Side-chain changes in a minibinder against a DUF4760 protein

The starting design is a 65-residue helical minibinder that lays its second and third helices against a mostly helical surface of its target, a DUF4760 domain-containing protein from Enterobacteriaceae. All structures and binding outcomes here are computed predictions, not measurements.

Target sequence: MVKESSEVIFVQVGYHLESSVSFIEQIGKYSWCITLVGVCIALFGWRVAYKNSIRLATRSESKSIIDSVSKLVIEISDISIDFWLNKSTPIADSGDIEVQKKEQSIKTNQSSSYLFNVLAKAQQVSKLSDVLALRGLSIPDNLLSTVLEKTTLDCETAYQLDSEVRTVRSQEIVSACMQVIHALYETFQFYHPPAKQETLWQTIVRKYYEIDGWHAAIK

Starting design: SKVDEFIAELEELLKGVGSSGSKLIMVYAYIYYVFAEYGGELSDEEKEEFKRRAQEIFKRIAAAR

Co-folded model of the target and the binder:
Amino acid sequence: MVKESSEVIFVQVGYHLESSVSFIEQIGKYSWCITLVGVCIALFGWRVAYKNSIRLATRSESKSIIDSVSKLVIEISDISIDFWLNKSTPIADSGDIEVQKKEQSIKTNQSSSYLFNVLAKAQQVSKLSDVLALRGLSIPDNLLSTVLEKTTLDCETAYQLDSEVRTVRSQEIVSACMQVIHALYETFQFYHPPAKQETLWQTIVRKYYEIDGWHAAIK
Amino acid sequence: SKVDEFIAELEELLKGVGSSGSKLIMVYAYIYYVFAEYGGELSDEEKEEFKRRAQEIFKRIAAAR
């Protein structure tokens, strides 16, 4: 029975391997434990690196959206200042009722055009704010409400207001817009990645954002 | 009252608007419309009441988000 002879040879080879394996197994046990610890450290390190890469990508996307919202809010501020200070001038008292009615119609068209430009940009801000909210960067609705209120209320009769009153309204609009921008970048700063394992690059980036934070609030 | 009619129309317009953000903006668009078209027919008290009720609708929509 060839099978039995083959098994005997195999058993003898296995016995010698077992004796060598017993000695190597003691040394290999410590080596295997060190390898297992090394693999666990590598997997943990890879998991941390992966999470950090996702955080960096998410942060860059959120920053881009915040910059777009900030640009829209600045545009709202700019068109509002132009409307309230430059375009909302009083109607000249001509004494001709048809000329005054025509001038009133022109002022109504100016305020309507102004309103739709502001609201169109506010809609874009609202849509981008919804996208930011999915990323955990909520903007208080009361701040957007204040911008809408200050830019839109009484704009249909703005030409009847004194120059001083229109200047105050412009200052209120700028203040409301800056509060939105400040809230955007403050919220972003709170979600700044924690730098528990801070590299030289991460230190430089953190210092840059400390400086950029005051610059962004000024915009 | 005229204010009740304006508020009822605003609520009807808001039903046709799907997104909460668009509803919020529609509130202020409608306030402008009412004051531009009917401002001379409303007393100061009616204007303030309309503004207050429209802003309450705004707050309700914002809270539902």

On binder helix 2, S22 hydrogen-bonds to target Q123, I25 nestles among target L119, A122, Q123 and L148, Y28 lies against target L148 and E149, and Y32 reaches the region around target S111 and L115. On helix 3, K51, F58 and A62 meet target L153, S145 and D141, respectively. The binder's last residue, R65, pairs with target D130 and D141.

This design is the first reference. Each variant is made from the current reference and replaces it only by coming out ahead. Changes always name binder residues.

What does I25T, on helix 2, do to the complex?

Prediction: It comes out far behind. Isoleucine fits against target L119, A122, Q123 and L148, whereas the threonine variant cannot be placed reliably. A smaller, polar side chain probably suits this largely hydrophobic patch poorly.

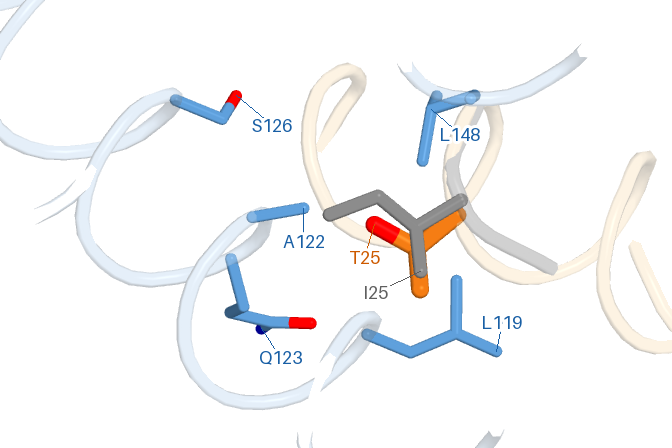
I25T is overlaid on the reference pose, with the old side chain gray, the new one orange, and target L119, A122, Q123 and L148 blue. The close-ups each come from a single predicted structure, whose polar contacts are dashed; only those that persist from model to model count as bonds in the text.

How does I25Y/Y32F, with both changes on helix 2, compare?

Prediction: The calculation strongly disfavors it and finds no dependable binding arrangement. Tyrosine may crowd the I25 site, while phenylalanine lacks the hydroxyl of binder Y32, which hydrogen-bonds to target S111 and the backbone of S112. Either change could be responsible.

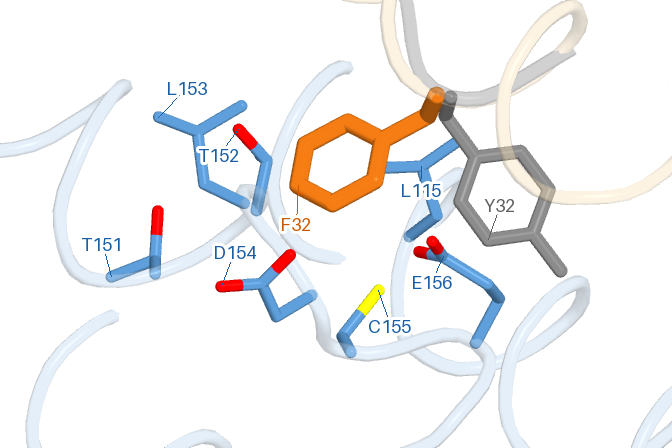
Y32F is overlaid on the reference pose near target L115, C155 and E156.

What happens with L24M, which puts an unbranched side chain on helix 2?

Prediction: It comes out ahead and becomes the reference. Neither residue keeps a steady contact with the target, but the binder shifts and its Y32 gains a hydrogen bond to the backbone of target T108. The benefit seems indirect.

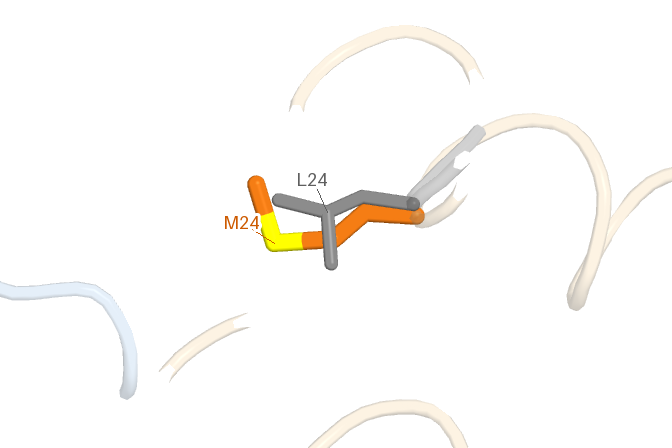
L24M is shown with no target residue near enough to draw.

And if Y32L/K51N alters helices 2 and 3 together?

Prediction: The pair is predicted to destabilize the complex greatly, leaving its geometry uncertain. In the reference, Y32 hydrogen-bonds to target T108, S111 and S112 and presses against L115, C155 and E156, while binder K51 only grazes target D154. Losing the tyrosine is the likelier cause, though it is not isolated.

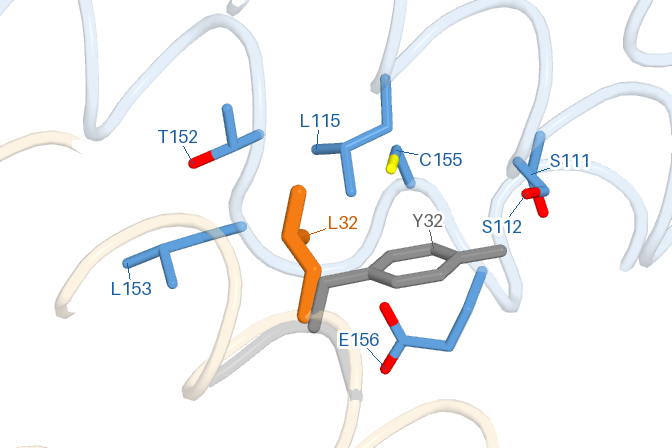
Y32L is overlaid on the reference pose among target S111, S112, L115 and E156.

Does Q55R, adding a positive charge to helix 3, make a difference?

Prediction: It is predicted to be neutral and is not kept. Glutamine only brushes target E149 and L153, whereas arginine forms a salt bridge with E149. Binder Y32 meanwhile loses its bond to target T108, which may offset the gain.

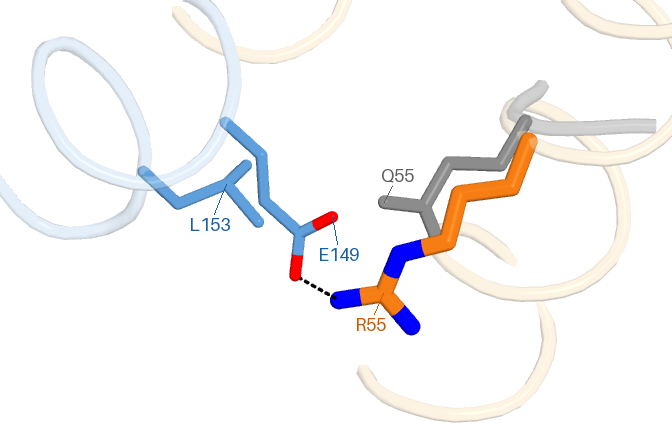
Q55R is shown beside target E149 and L153.

What of Y28N/Q55Y, which removes a ring from helix 2 and adds one to helix 3?

Prediction: It falls far behind, with no trustworthy placement. Y28 covers target L148, E149 and L153, a surface that small, polar asparagine probably cannot span. The new tyrosine may also be awkward where Q55 lightly touches the target.

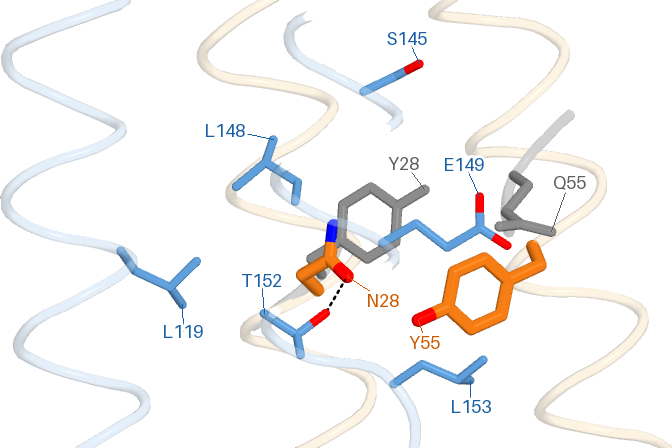
Y28N/Q55Y is shown with target L148, E149, T152 and L153.

How much does the added hydroxyl of F35Y, on helix 2, matter?

Prediction: It is predicted to be strongly deleterious. Phenylalanine rests on target E156, and with tyrosine the binder has no convincing position. The hydroxyl may lack room or be costly to bury, but the contacts do not settle this.

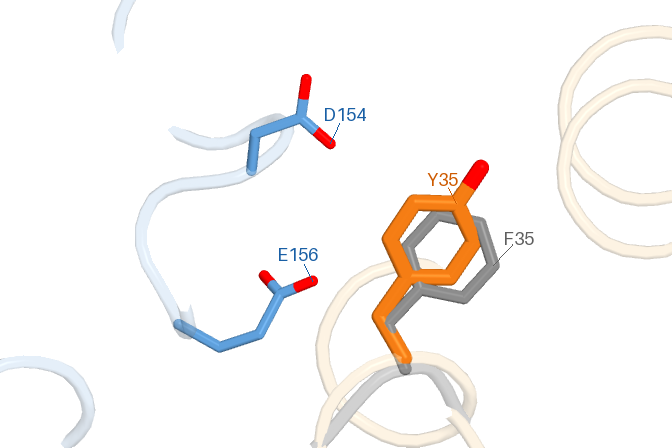
F35Y is overlaid on the reference pose beside target D154 and E156.

What follows from R65N, at the end of the chain?

Prediction: The calculation heavily disfavors it. Arginine forms salt bridges with target D130 and D141, and the variant cannot be docked with confidence. Short, uncharged asparagine presumably cannot hold this acidic patch.

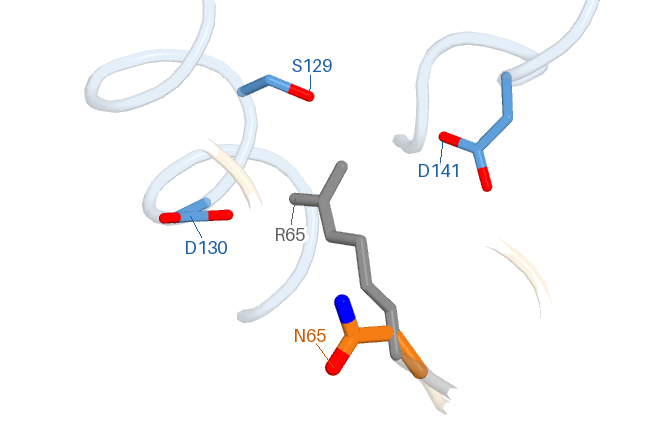
R65N is overlaid on the reference pose near target S129, D130 and D141.

How does F35M/A36R, at neighboring positions on helix 2, fare?

Prediction: It is favored by the calculation, and both changes are carried forward. Methionine keeps the packing against target E156. Where alanine only skims E156, arginine reaches target T108 and hydrogen-bonds to S112. The binder shifts, and its Y32 trades the bond to target T108 for another to S112. Longer, flexible side chains may fit better here, but neither change can take sole credit.

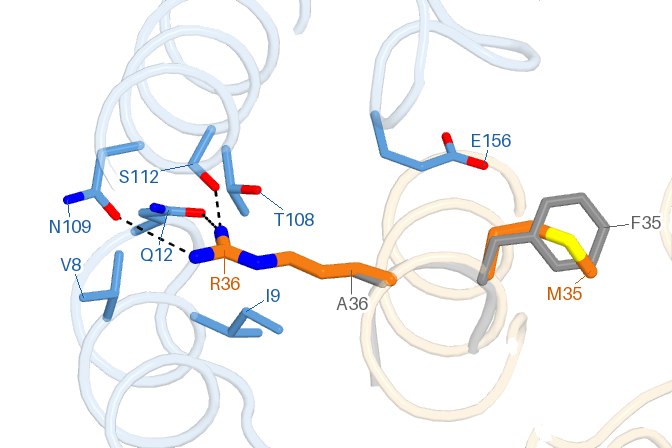
F35M/A36R is shown near target T108, N109, S112 and E156, with the old binder overlaid on the new pose.

What is the effect of F58V, a smaller side chain on helix 3?

Prediction: It is predicted to be beneficial and joins the reference. Phenylalanine lies against target S145 and L148, while valine scarcely reaches S145. Yet the binder resettles: its S20 hydrogen-bonds to target D141 and its M24 meets target D141 and L144, although its Y32 loses the added bond to target S112. Removing bulk seems to let the start of helix 2 approach the target.

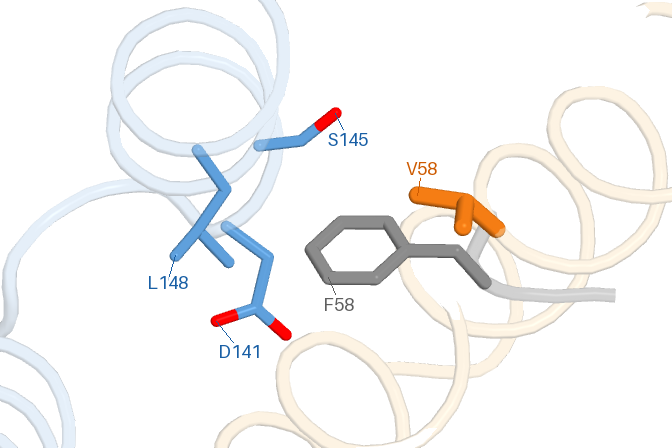
F58V is shown with target D141, S145 and L148.

Where does M26G, which removes a side chain from helix 2, stand?

Prediction: It comes out about level, so the reference stays. Neither residue has a lasting target contact, which may explain the tolerance, even though glycine generally weakens helices.

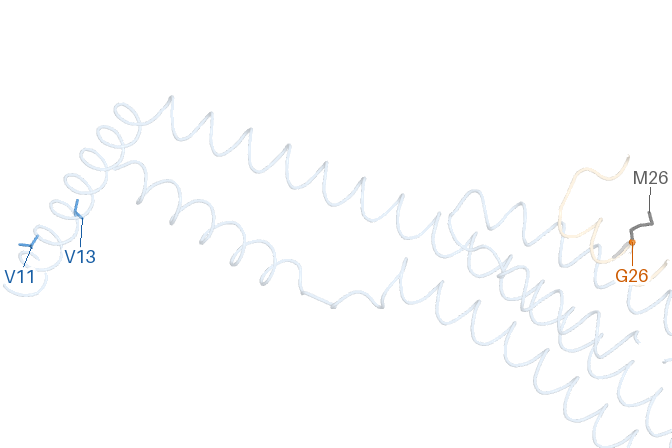
M26G is shown near target V11 and V13.

What about E37D, which shortens an acidic side chain on helix 2?

Prediction: The calculation has no real preference, and E37 remains. Glutamate leans on target K3, while aspartate makes no steady contact. That interaction apparently contributes little.

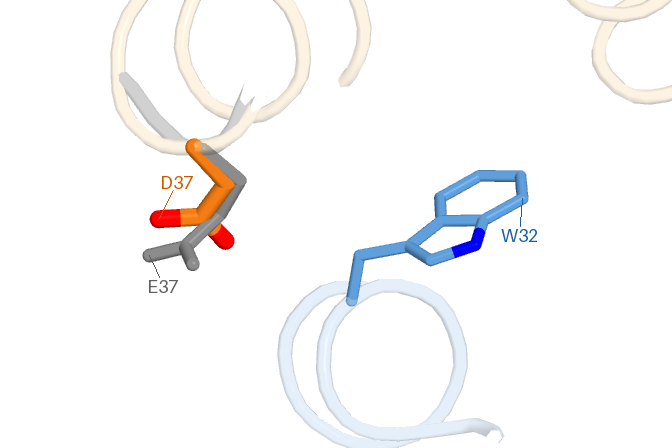
E37D is shown near target W32, with the old binder overlaid on the new pose.

How does the design respond when Y28F removes a hydroxyl?

Prediction: The change is predicted to be neutral and is not adopted. The ring still covers target L148 and E149, though it no longer meets L153, and binder Q55 loses a hydrogen bond to target E149. The ring appears to matter more than its hydroxyl.

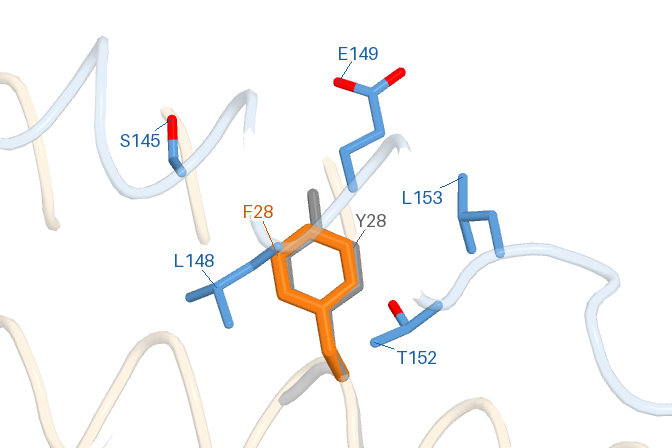
Y28F is shown with target L148, E149 and L153.

What does K51A/A62L, with both changes on helix 3, bring?

Prediction: It is predicted to destabilize the complex severely, and no reliable arrangement emerges. In this reference, K51 lies along target L153 and forms a salt bridge with D154, which alanine cannot do. Binder A62 sits against target D141, where leucine may be too large. The two effects cannot be separated.

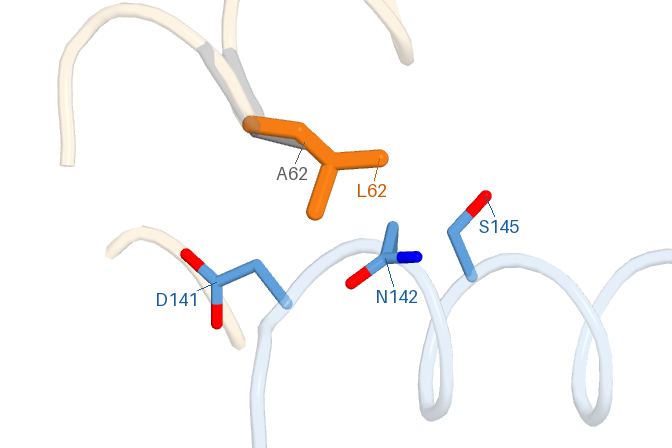
A62L is overlaid on the reference pose beside target D141, N142 and S145.

What if R36L exchanges a charged side chain for a hydrophobic one?

Prediction: It roughly ties with the reference, which keeps R36. Leucine retains the packing on target T108 but gives up hydrogen bonds to N109 and S112, while binder Y32 regains a bond to target S112. Arginine's polar contacts therefore look replaceable.

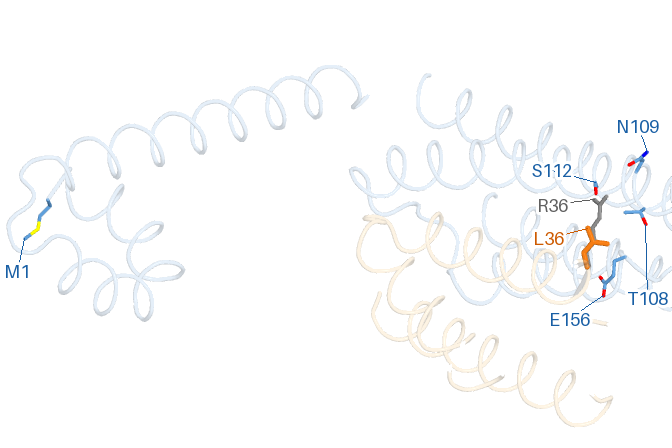
R36L is shown with target T108, N109, S112 and E156.

Does E37W, which introduces a large aromatic group, alter the picture?

Prediction: It is neither favored nor disfavored, and is not kept. The contact with target K3 disappears, and tryptophan finds no steady partner. As with aspartate, little seems to depend on this position.

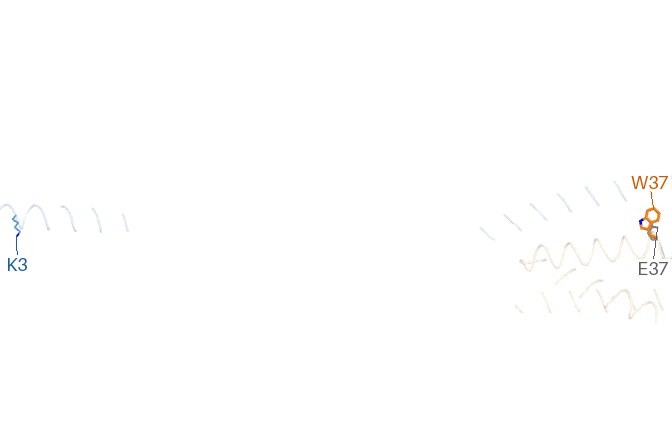
E37W is shown beside target K3.

How does I25Y behave on its own?

Prediction: It comes out far behind. Tyrosine still touches target L119 and Q123 but loses A122 and L148. Binder S22, M24 and K51 also lose their contacts with target Q123, L144 and L153, respectively, suggesting that the ring props the interface open. Together with I25T, this points to a site that selects for both size and hydrophobicity. It also means the I25Y/Y32F result need not be blamed on Y32F.

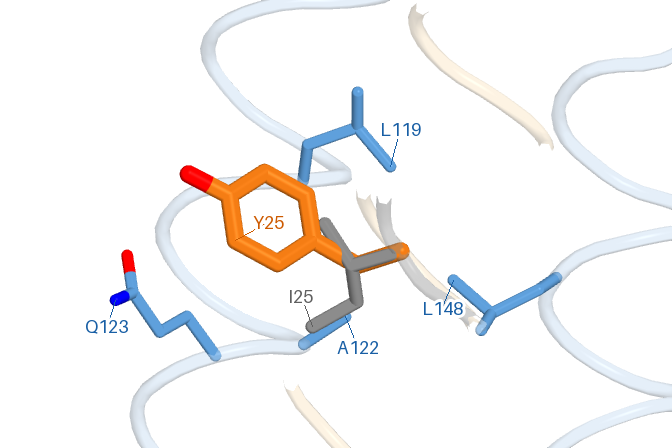
I25Y is shown among target L119, A122, Q123 and L148.

The best design of the series carries L24M/F35M/A36R/F58V. It comes out far ahead of the start in the prediction, with a confidently modelled interface.

Final design: SKVDEFIAELEELLKGVGSSGSKMIMVYAYIYYVMREYGGELSDEEKEEFKRRAQEIVKRIAAAR

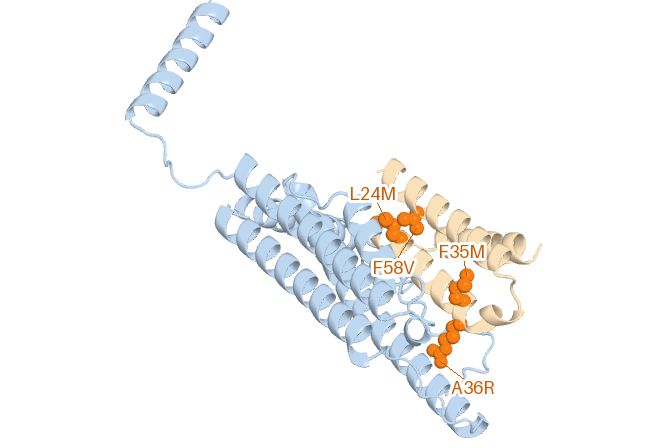
The final complex shows the target in pale blue and the binder in pale orange, with side chains that differ from the start as orange spheres.

What, then, does this target want from a binder? The predictions favor a hydrophobic center on helix 2: isoleucine at 25 against target L119, A122 and L148, and an aromatic ring at 28 over target L148 and E149. Binder Y32 adds packing and hydrogen bonds around target S111 and S112, though it is never changed alone. At the chain's end, they favor arginine at 65 facing target D130 and D141.

Around these anchors, the calculation prefers binder M24, a compact V58, and M35 paired with arginine or leucine at 36 to reach target T108. Binder positions 26 and 37 tolerate the changes tried, and a salt bridge from 55 brings no net gain. The predictions argue against threonine or tyrosine at 25, tyrosine at 35 and asparagine at 65, and against the combinations Y32L/K51N, Y28N/Q55Y and K51A/A62L.